Minibinder variants against biotin carboxyl carrier protein

The target is the biotin carboxyl carrier protein of acetyl-CoA carboxylase from the Bacteroidota/Chlorobiota group.

Target sequence: MEEKAKKPRFKSITVDETTYKTYTTKKFDERKPWEPDNPFKMVTFIPGTILKIFVKEGQEVKKGDTLLILEAMKMENEILAEINAKVKKIHAKVGDKIPKDYLFIEFE

Starting binder sequence: SMREELMRLSREGLARYDRLIERGEATENNVRGMMRYFLSLIYDVIMENGASEEISSRFAKVINALVKDPFGSIPVLREFLDFLNQ

Here is the predicted structure of the unmutated complex.
């Protein structure tokens, strides 16, 4: 099992559905299937709908501040700042339906 | 079956958490990344196969717990696994 740094978890698999090999291949035995999160780049791990956004670009936030509400699987999820930082860019708007692995907020 | 696959992924996540603890590597970021990986796989299984309302609702609680507190999500995943084992 080896460490697979840096690549997306689902890695472009897909070509249709013929060869699906990402997380079910032999490479997943003792492998390290994930990377530690980069708290400056917030990426979804499941799809959802943006219900509300509480911050603006340029705003300073502290770890634990609510950034936005994401509805996923019929449940509202408060998405919290993972670090003290300044909002650099918000790539989403209220009402957006965003997919898995989507970069929705960047910090600096 | 779908239920067996959900149980297997849940057990793997919990076992991986135990390994992080054992190695002194259970930082908030490591647990968050590990949980995001396994919950994303469980989500895919649920969406691909269709799950009962109860399975889906209980899994949604694991997701909600993770976004609030990665360490706090571990016992919620264990509750999900216990439910699947009934």
């Amino acid at each position: 099992m080896e460490e697979k740094a840096k690549k997306p978890r689902f890695k472009s698999i897909t070509v249709d559905e013929t060869t699906y090999k990402t997380y079910t291949t032999k490479k997943f035995d003792e492998r390290k299937p994930w990377e530690p999160d980069n708290p400056f780049k917030m990426v979804t791990f499941i799809p959802g709908t943006i219900l509300k956004i509480f911050v603006k670009e340029g705003q300073e936030v502290k770890k634990g501040d609510t950034l936005l509400i994401l509805e996923a699987m019929k449940m509202e999820n408060e998405i919290l700042a993972e670090i003290n930082a300044k909002v650099k860019k918000i790539h989403a708007k209220v009402g957006d339906k965003i997919p898995k692995d989507y970069l929705f907020i960047e910090f600096e | 079956s779908m239920r067996e696959e959900l149980m297997r992924l849940s057990r793997e996540g919990l076992a991986r958490y135990d390994r992080l603890i054992e190695r002194g590597e259970a930082t908030e970021n490591n647990v968050r990344g590990m949980m995001r990986y396994f919950l994303s796989l469980i989500y895919d299984v649920i969406m691909e196969n269709g799950a009962s309302e109860e399975i889906s609702s209980r899994f949604a609680k694991v997701i909600n717990a993770l976004v609030k507190d990665p360490f706090g999500s571990i016992p919620v995943l264990r509750e999900f696994l216990d439910f699947l084992n009934q």

All structures and binding effects described here are computed predictions, not experimental measurements.

1. Predicted annotation for S56W/I63L: strongly affinity-reducing. On binder helix 3, Trp56 packs against target Met73, which serine only grazed. Leu63 keeps isoleucine's contacts with target Phe45 and Met73 but loses target Ile46. The binder shifts, gaining contacts around target Trp34 while its Asn64 loses hold of target Met75 and the Glu76 backbone. Either the bulky indole or the altered branching could be responsible. The starting design remains the parent.

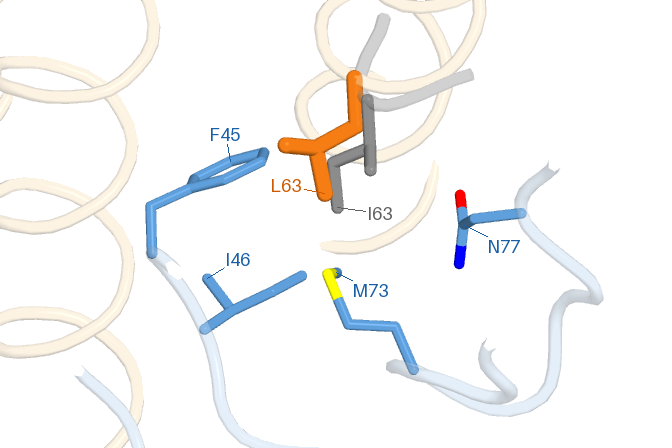
I63L beside target Phe45, Ile46, Met73 and Asn77, with the old side chain gray, the new one orange and target residues blue. Each close-up shows one of several predicted models, with close polar atoms joined by dashes; only those that persist from model to model count as bonds in the text.

2. Swapping in A15S/L39F is predicted to give a stronger binder. Position 15 on binder helix 1 makes no lasting target contact as either residue. On helix 2, Phe39 takes over leucine's packing against target Phe45. Pairing two aromatic rings is a plausible source of the gain, although the mutations are not tested separately. Both are carried forward in the new parent.

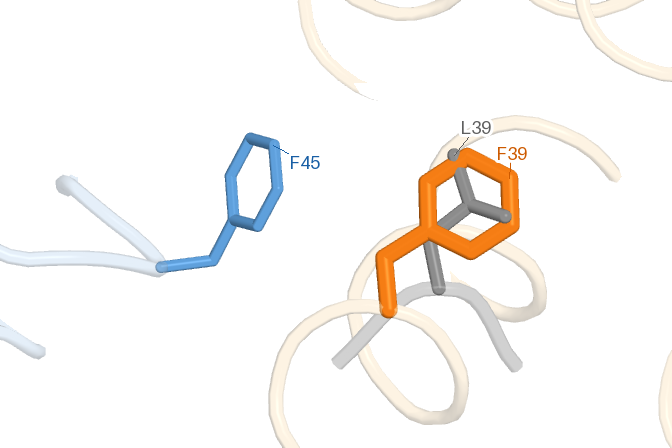
L39F beside target Phe45.

3. The F59M/I63L change is expected to hurt binding severely. On binder helix 3, flexible Met59 replaces an aromatic ring against target Met73. Leu63 retains target Phe45 and Ile46 and also reaches Ala72, Met73 and Asn77. Farther away, binder Leu20 leaves target Trp34, and binder Asn29 loses its backbone hydrogen bond to target Asp37. Extra local contacts evidently need not mean a better fit. I63L is the common suspect in designs 1 and 3, though neither isolates it. The parent stays.

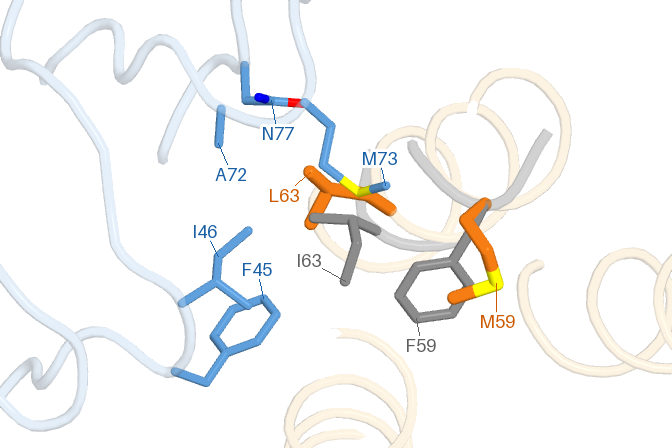
F59M/I63L among target Phe45, Ile46, Ala72, Met73 and Asn77.

4. Predicted annotation for R16E/R36K: affinity-enhancing. On binder helix 1, Arg16 only brushed target Lys32, Pro33 and Trp34, whereas Glu16 lies against Trp34 and hydrogen-bonds to it. On helix 2, Lys36 keeps arginine's packing against target Phe45 and salt bridge to target Asp37, and adds a bridge to target Glu82. A carboxylate suits the indole NH, and lysine may fit better between the two acids, so either mutation could contribute. This design becomes the parent.

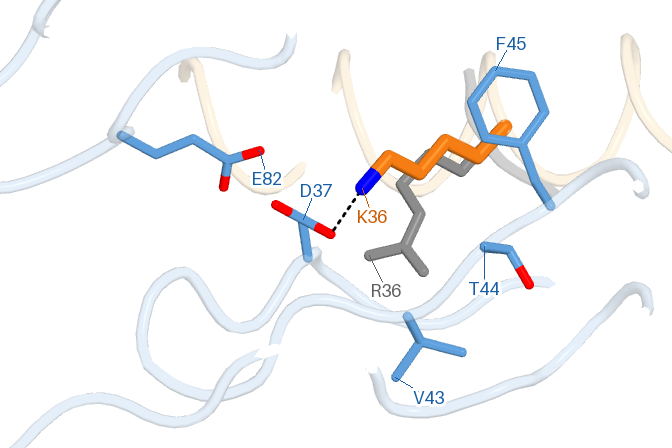
R36K with target Asp37, Val43, Thr44, Phe45 and Glu82.

5. Swapping in E16M/N29H is predicted to leave a weaker binder. Binder Met16 loses glutamate's hydrogen bond and scarcely reaches target Trp34. On helix 2, His29 replaces a backbone-to-backbone bond to target Asp37 with other hydrogen bonds to that residue, and rests against it and target Pro39. The binder moves, separating its Leu20 from target Trp34 and breaking the salt bridge from its Lys36 to target Asp37. These losses appear to outweigh new contacts with target Arg31, and the parent is kept.

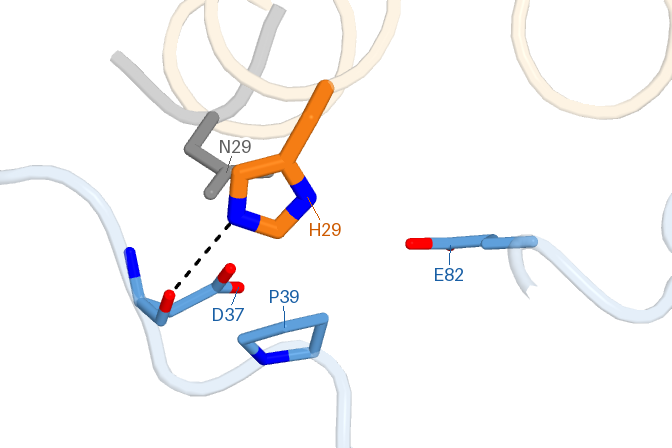
N29H near target Asp37, Pro39 and Glu82.

6. The N30G/M34A change is modelled as neutral for binding. Both mutations trim helix 2 side chains that lie against target Trp34. Binder Ala34 still packs there, while Gly30 only skims target Trp34 and Pro36. The pose adjusts, and binder Lys36 loses its bridge to target Glu82 but settles against target Asp37. Neither position seems to need its larger side chain. The parent is unchanged.

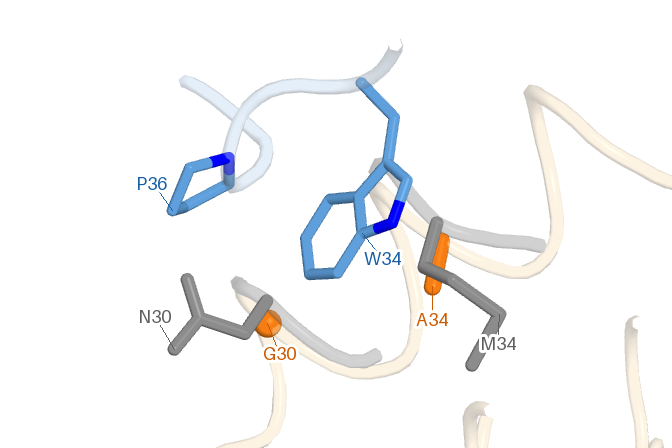
N30G/M34A beside target Trp34 and Pro36.

7. Predicted annotation for N29R/R32N: affinity-neutral. On binder helix 2, Arg29 preserves the backbone bond to target Asp37, adds another hydrogen bond to that backbone and reaches target Pro39. Binder Asn32 replaces arginine's salt bridges to target Asp37 and Glu82 with hydrogen bonds, and the pose moves. A neutral donor may be enough for these acids, unless Arg29 is making up a loss. Neither mutation is kept.

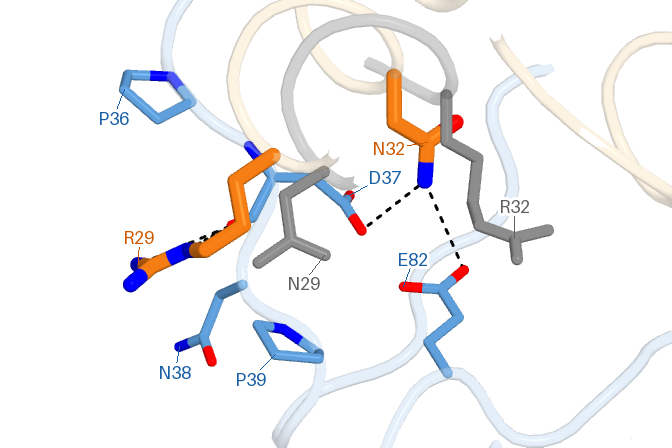
N29R/R32N with target Pro36, Asp37, Asn38, Pro39 and Glu82.

8. Swapping in R32E/K36R is expected to weaken binding. Binder Glu32 puts a negative charge next to target Asp37 and Glu82, where arginine formed salt bridges. In the shifted complex, binder Arg36 still touches target Phe45 but bonds to the backbone of target Val43 instead of bridging the acids. Charge repulsion is the likelier cause, since Arg36 can bridge both acids in the starting design. The parent stands.

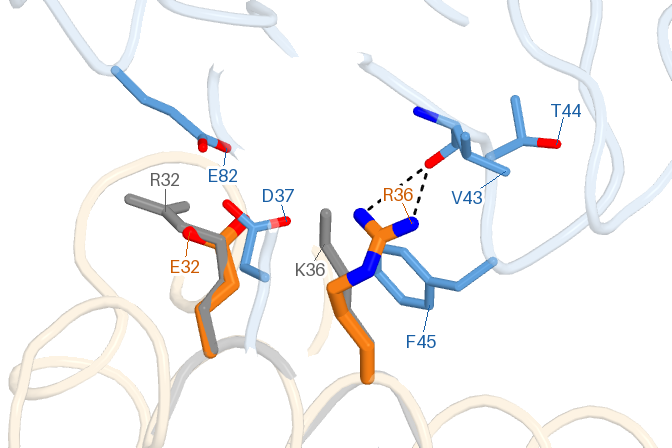
R32E/K36R near target Asp37, Val43, Phe45 and Glu82, with the old binder laid onto the new pose.

9. The N29Q/M34L change is predicted to be neutral for binding. Binder Gln29 keeps the backbone bond to target Asp37 and adds packing against target Pro39, while binder Leu34 stands in for methionine against target Trp34. As the binder repositions, its Glu16 loses both its hydrogen bond and its packing with Trp34, which suggests that those contacts are dispensable or can be offset. The parent is retained.

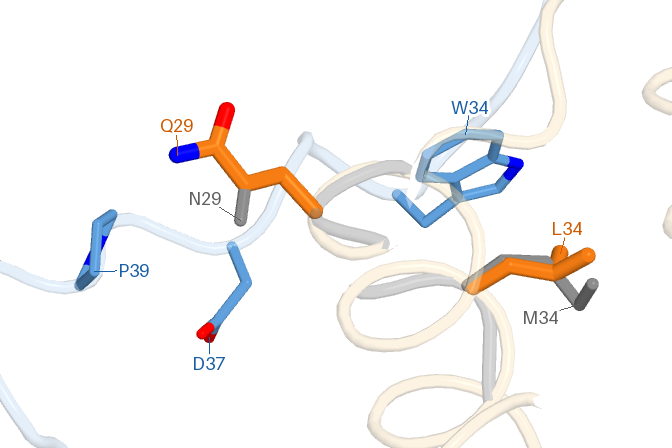
N29Q/M34L near target Trp34, Asp37 and Pro39, with the old binder laid onto the new pose.

10. Predicted annotation for N29H/E48Q: affinity-neutral. Binder His29 keeps the backbone bond to target Asp37 and leans on target Pro39. Position 48, farther along helix 2, has no stable target contact before or after. A main-chain bond would explain why position 29 accepts such different side chains. The result also points toward E16M, or its combination with histidine, as the problem in design 5. The parent does not change.

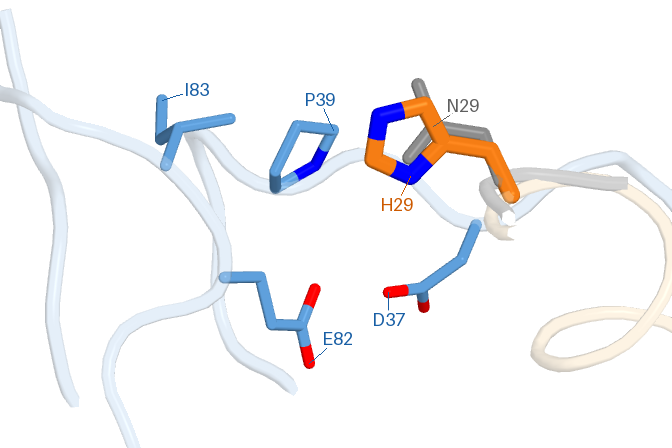
N29H with target Asp37, Pro39, Glu82 and Ile83.

11. Swapping in R19K/D44G is predicted to leave an about equally good binder. Position 19 on helix 1 makes no persistent target contact as either residue. On helix 2, Gly44 gives up aspartate's salt bridge to target Lys100. Binder Ser40 also loses its hydrogen bond to the target Phe45 backbone, and binder Glu16 disengages from target Trp34. The contacts do not explain why these losses cost so little. The parent stays.

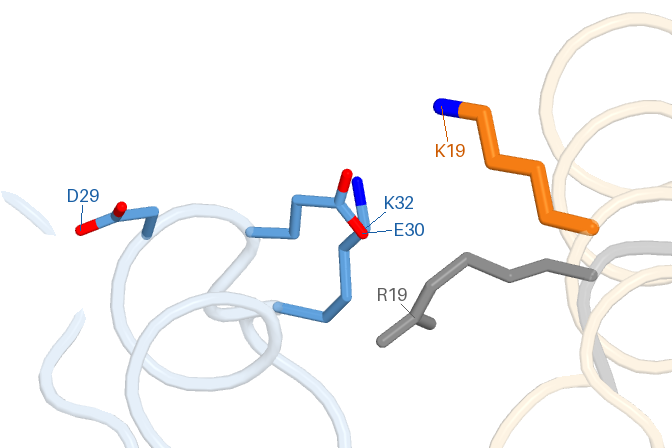
R19K with target Asp29, Glu30 and Lys32.

12. The L20F/E28K change is computed to be neutral for binding. On binder helix 1, Phe20 packs against target Trp34 as leucine did. On helix 2, Lys28 replaces a salt bridge to target Lys63 with a close pair of positive charges, and binder Lys36 loses its bridge to target Glu82. This charge reversal is tolerated, perhaps because two flexible lysines can keep their charges solvated. Neither mutation is carried forward.

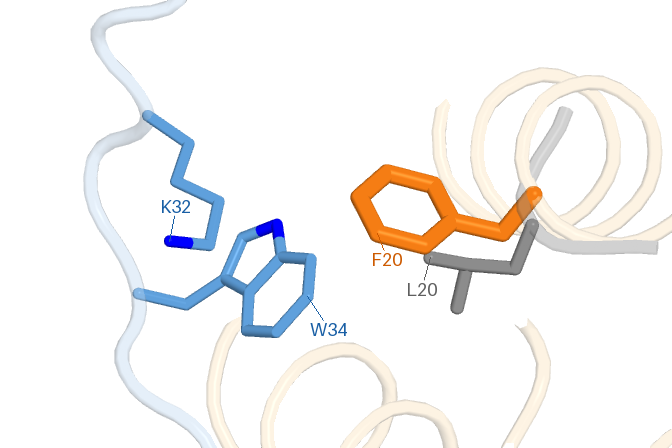
L20F beside target Lys32 and Trp34.

13. Predicted annotation for E28D/K61Y: affinity-neutral. The binder's shorter Asp28 hardly reaches target Lys63, so the salt bridge goes. On helix 3, Tyr61 lies against target Met75, as lysine did. Either a ring or lysine's hydrocarbon stem appears to offer that methionine an adequate surface. The parent is kept.

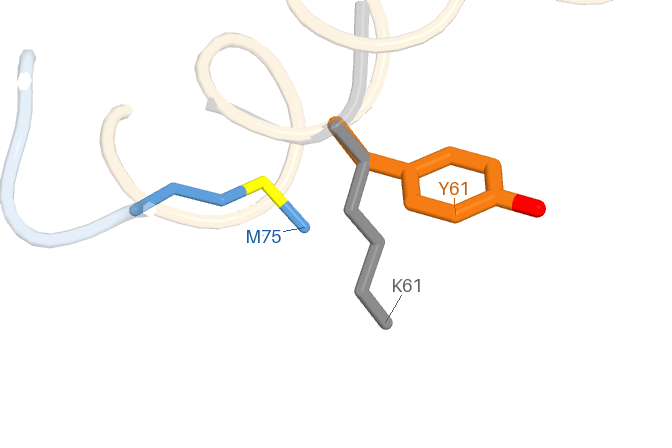
K61Y beside target Met75.

14. Swapping in E28A/S56N is expected to leave binding much as it was. Binder Ala28 has no lasting target contact, while Asn56 packs against target Met73 more fully than serine. Binder Ile46 loses contact with that methionine, and binder Lys36 loses its bridge to target Glu82. Together with designs 12 and 13, this suggests that the salt bridge to target Lys63 contributes little. The parent is unchanged.

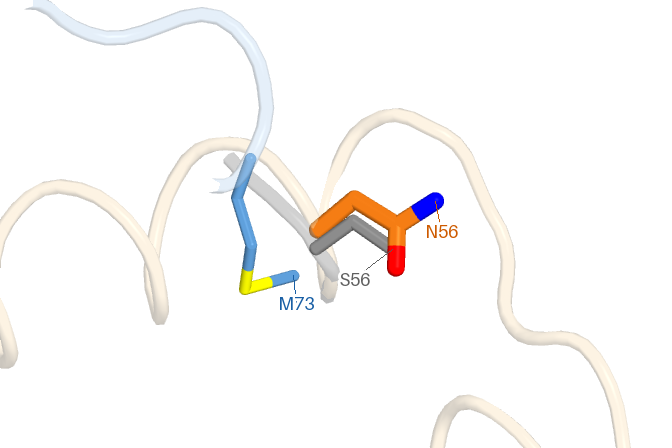
S56N beside target Met73.

15. The K36W/D44E change is predicted to hurt binding severely. In the parent, Lys36 bridges target Asp37 and Glu82 and rests on target Phe45, while Asp44 pairs with target Lys100. The variant cannot be placed reliably on the target, so its contacts are unknown. Because position 44 tolerates even glycine, the more probable cause is a bulky, uncharged tryptophan at the acidic site, although the mutations are not separated. The parent stands.

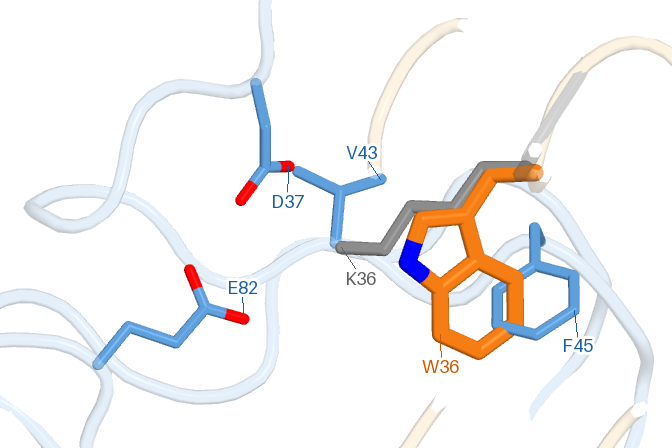
K36W near target Asp37, Val43, Phe45 and Glu82, with the variant laid onto the parent's pose.

16. Predicted annotation for L41E/L66H: affinity-neutral. Position 41 on binder helix 2 does not engage the target consistently as either residue. On helix 3, His66 keeps leucine's contact with target Phe45, so a more polar ring seems acceptable here. Binder Lys36 loses its bridge to target Glu82, and binder Lys61 leaves target Met75, without evident net cost. Neither mutation is kept.

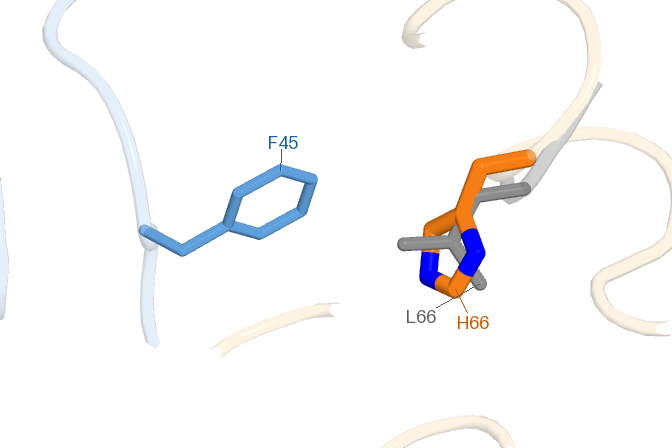
L66H beside target Phe45.

17. Swapping in M34I/E48H is predicted to give a binder of similar strength. Binder Ile34 takes methionine's place against target Trp34, and His48, like glutamate, finds no steady partner. Binder Glu16 loses its packing with Trp34, while binder Asn29 and Lys36 gain packing against target Asp37. With alanine and leucine also tolerated, position 34 appears to accept varied nonpolar shapes. The parent is retained.

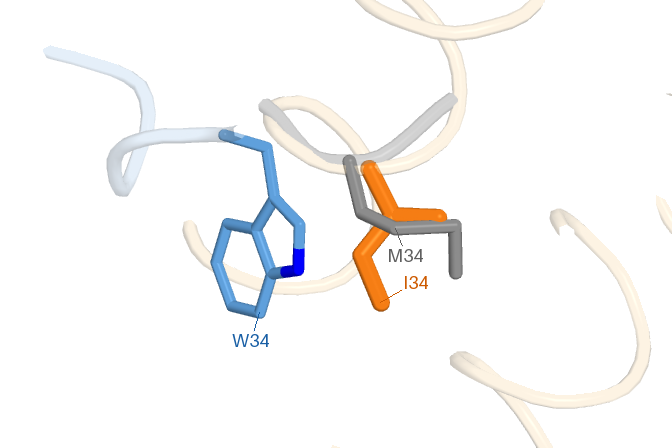
M34I beside target Trp34.

The best design overall is design 4, which carries A15S/R16E/R36K/L39F. It is predicted to bind far better than the starting design, and its interface is modelled with confidence.

Final binder sequence: SMREELMRLSREGLSEYDRLIERGEATENNVRGMMKYFFSLIYDVIMENGASEEISSRFAKVINALVKDPFGSIPVLREFLDFLNQ

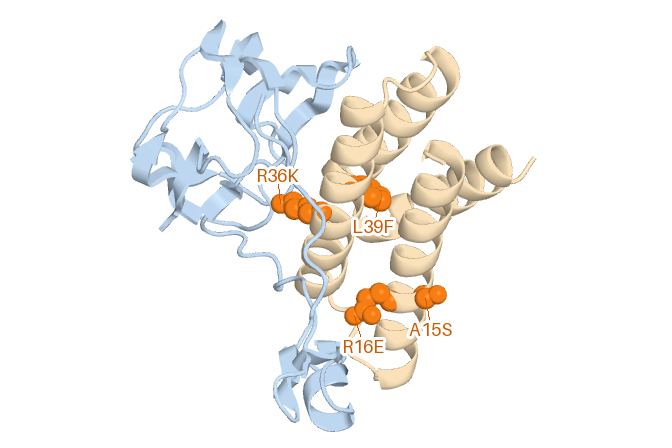
The final complex, with the target pale blue, the binder pale orange and the side chains that differ from the start as orange spheres.

The predictions favor a well-fitted nonpolar surface over target Phe45, Ile46 and Met73, supplied by binder Phe39, Tyr43, Phe59, Ile63 and Val67. An aromatic ring at 39 accompanies a gain. Ile63 and Phe59 are safest left alone, since both designs containing I63L, one with F59M and one with S56W, fare far worse. Binder Ser40 and Asn64 add hydrogen bonds to the target backbone, though they, Tyr43 and Val67 are untested by mutation.

At target Asp37 and Glu82, the predictions favor positive or hydrogen-donating partners: lysine at binder position 36, and arginine or possibly asparagine at 32. An acid at 32 and a bulky aromatic at 36 are best avoided, bearing in mind that each comes with a second mutation. The bridge from Lys36 to target Glu82 is repeatedly lost without penalty, so it seems inessential by itself.

Around target Trp34, the favored arrangement is glutamate at binder position 16, rather than arginine or methionine, with nonpolar side chains at 20 and 34, although Glu16's contacts do not fully explain that preference. Binder positions 28, 29, 30, 44, 61 and 66 tolerate substitutions with little predicted effect on binding, but none of those tried brings a gain.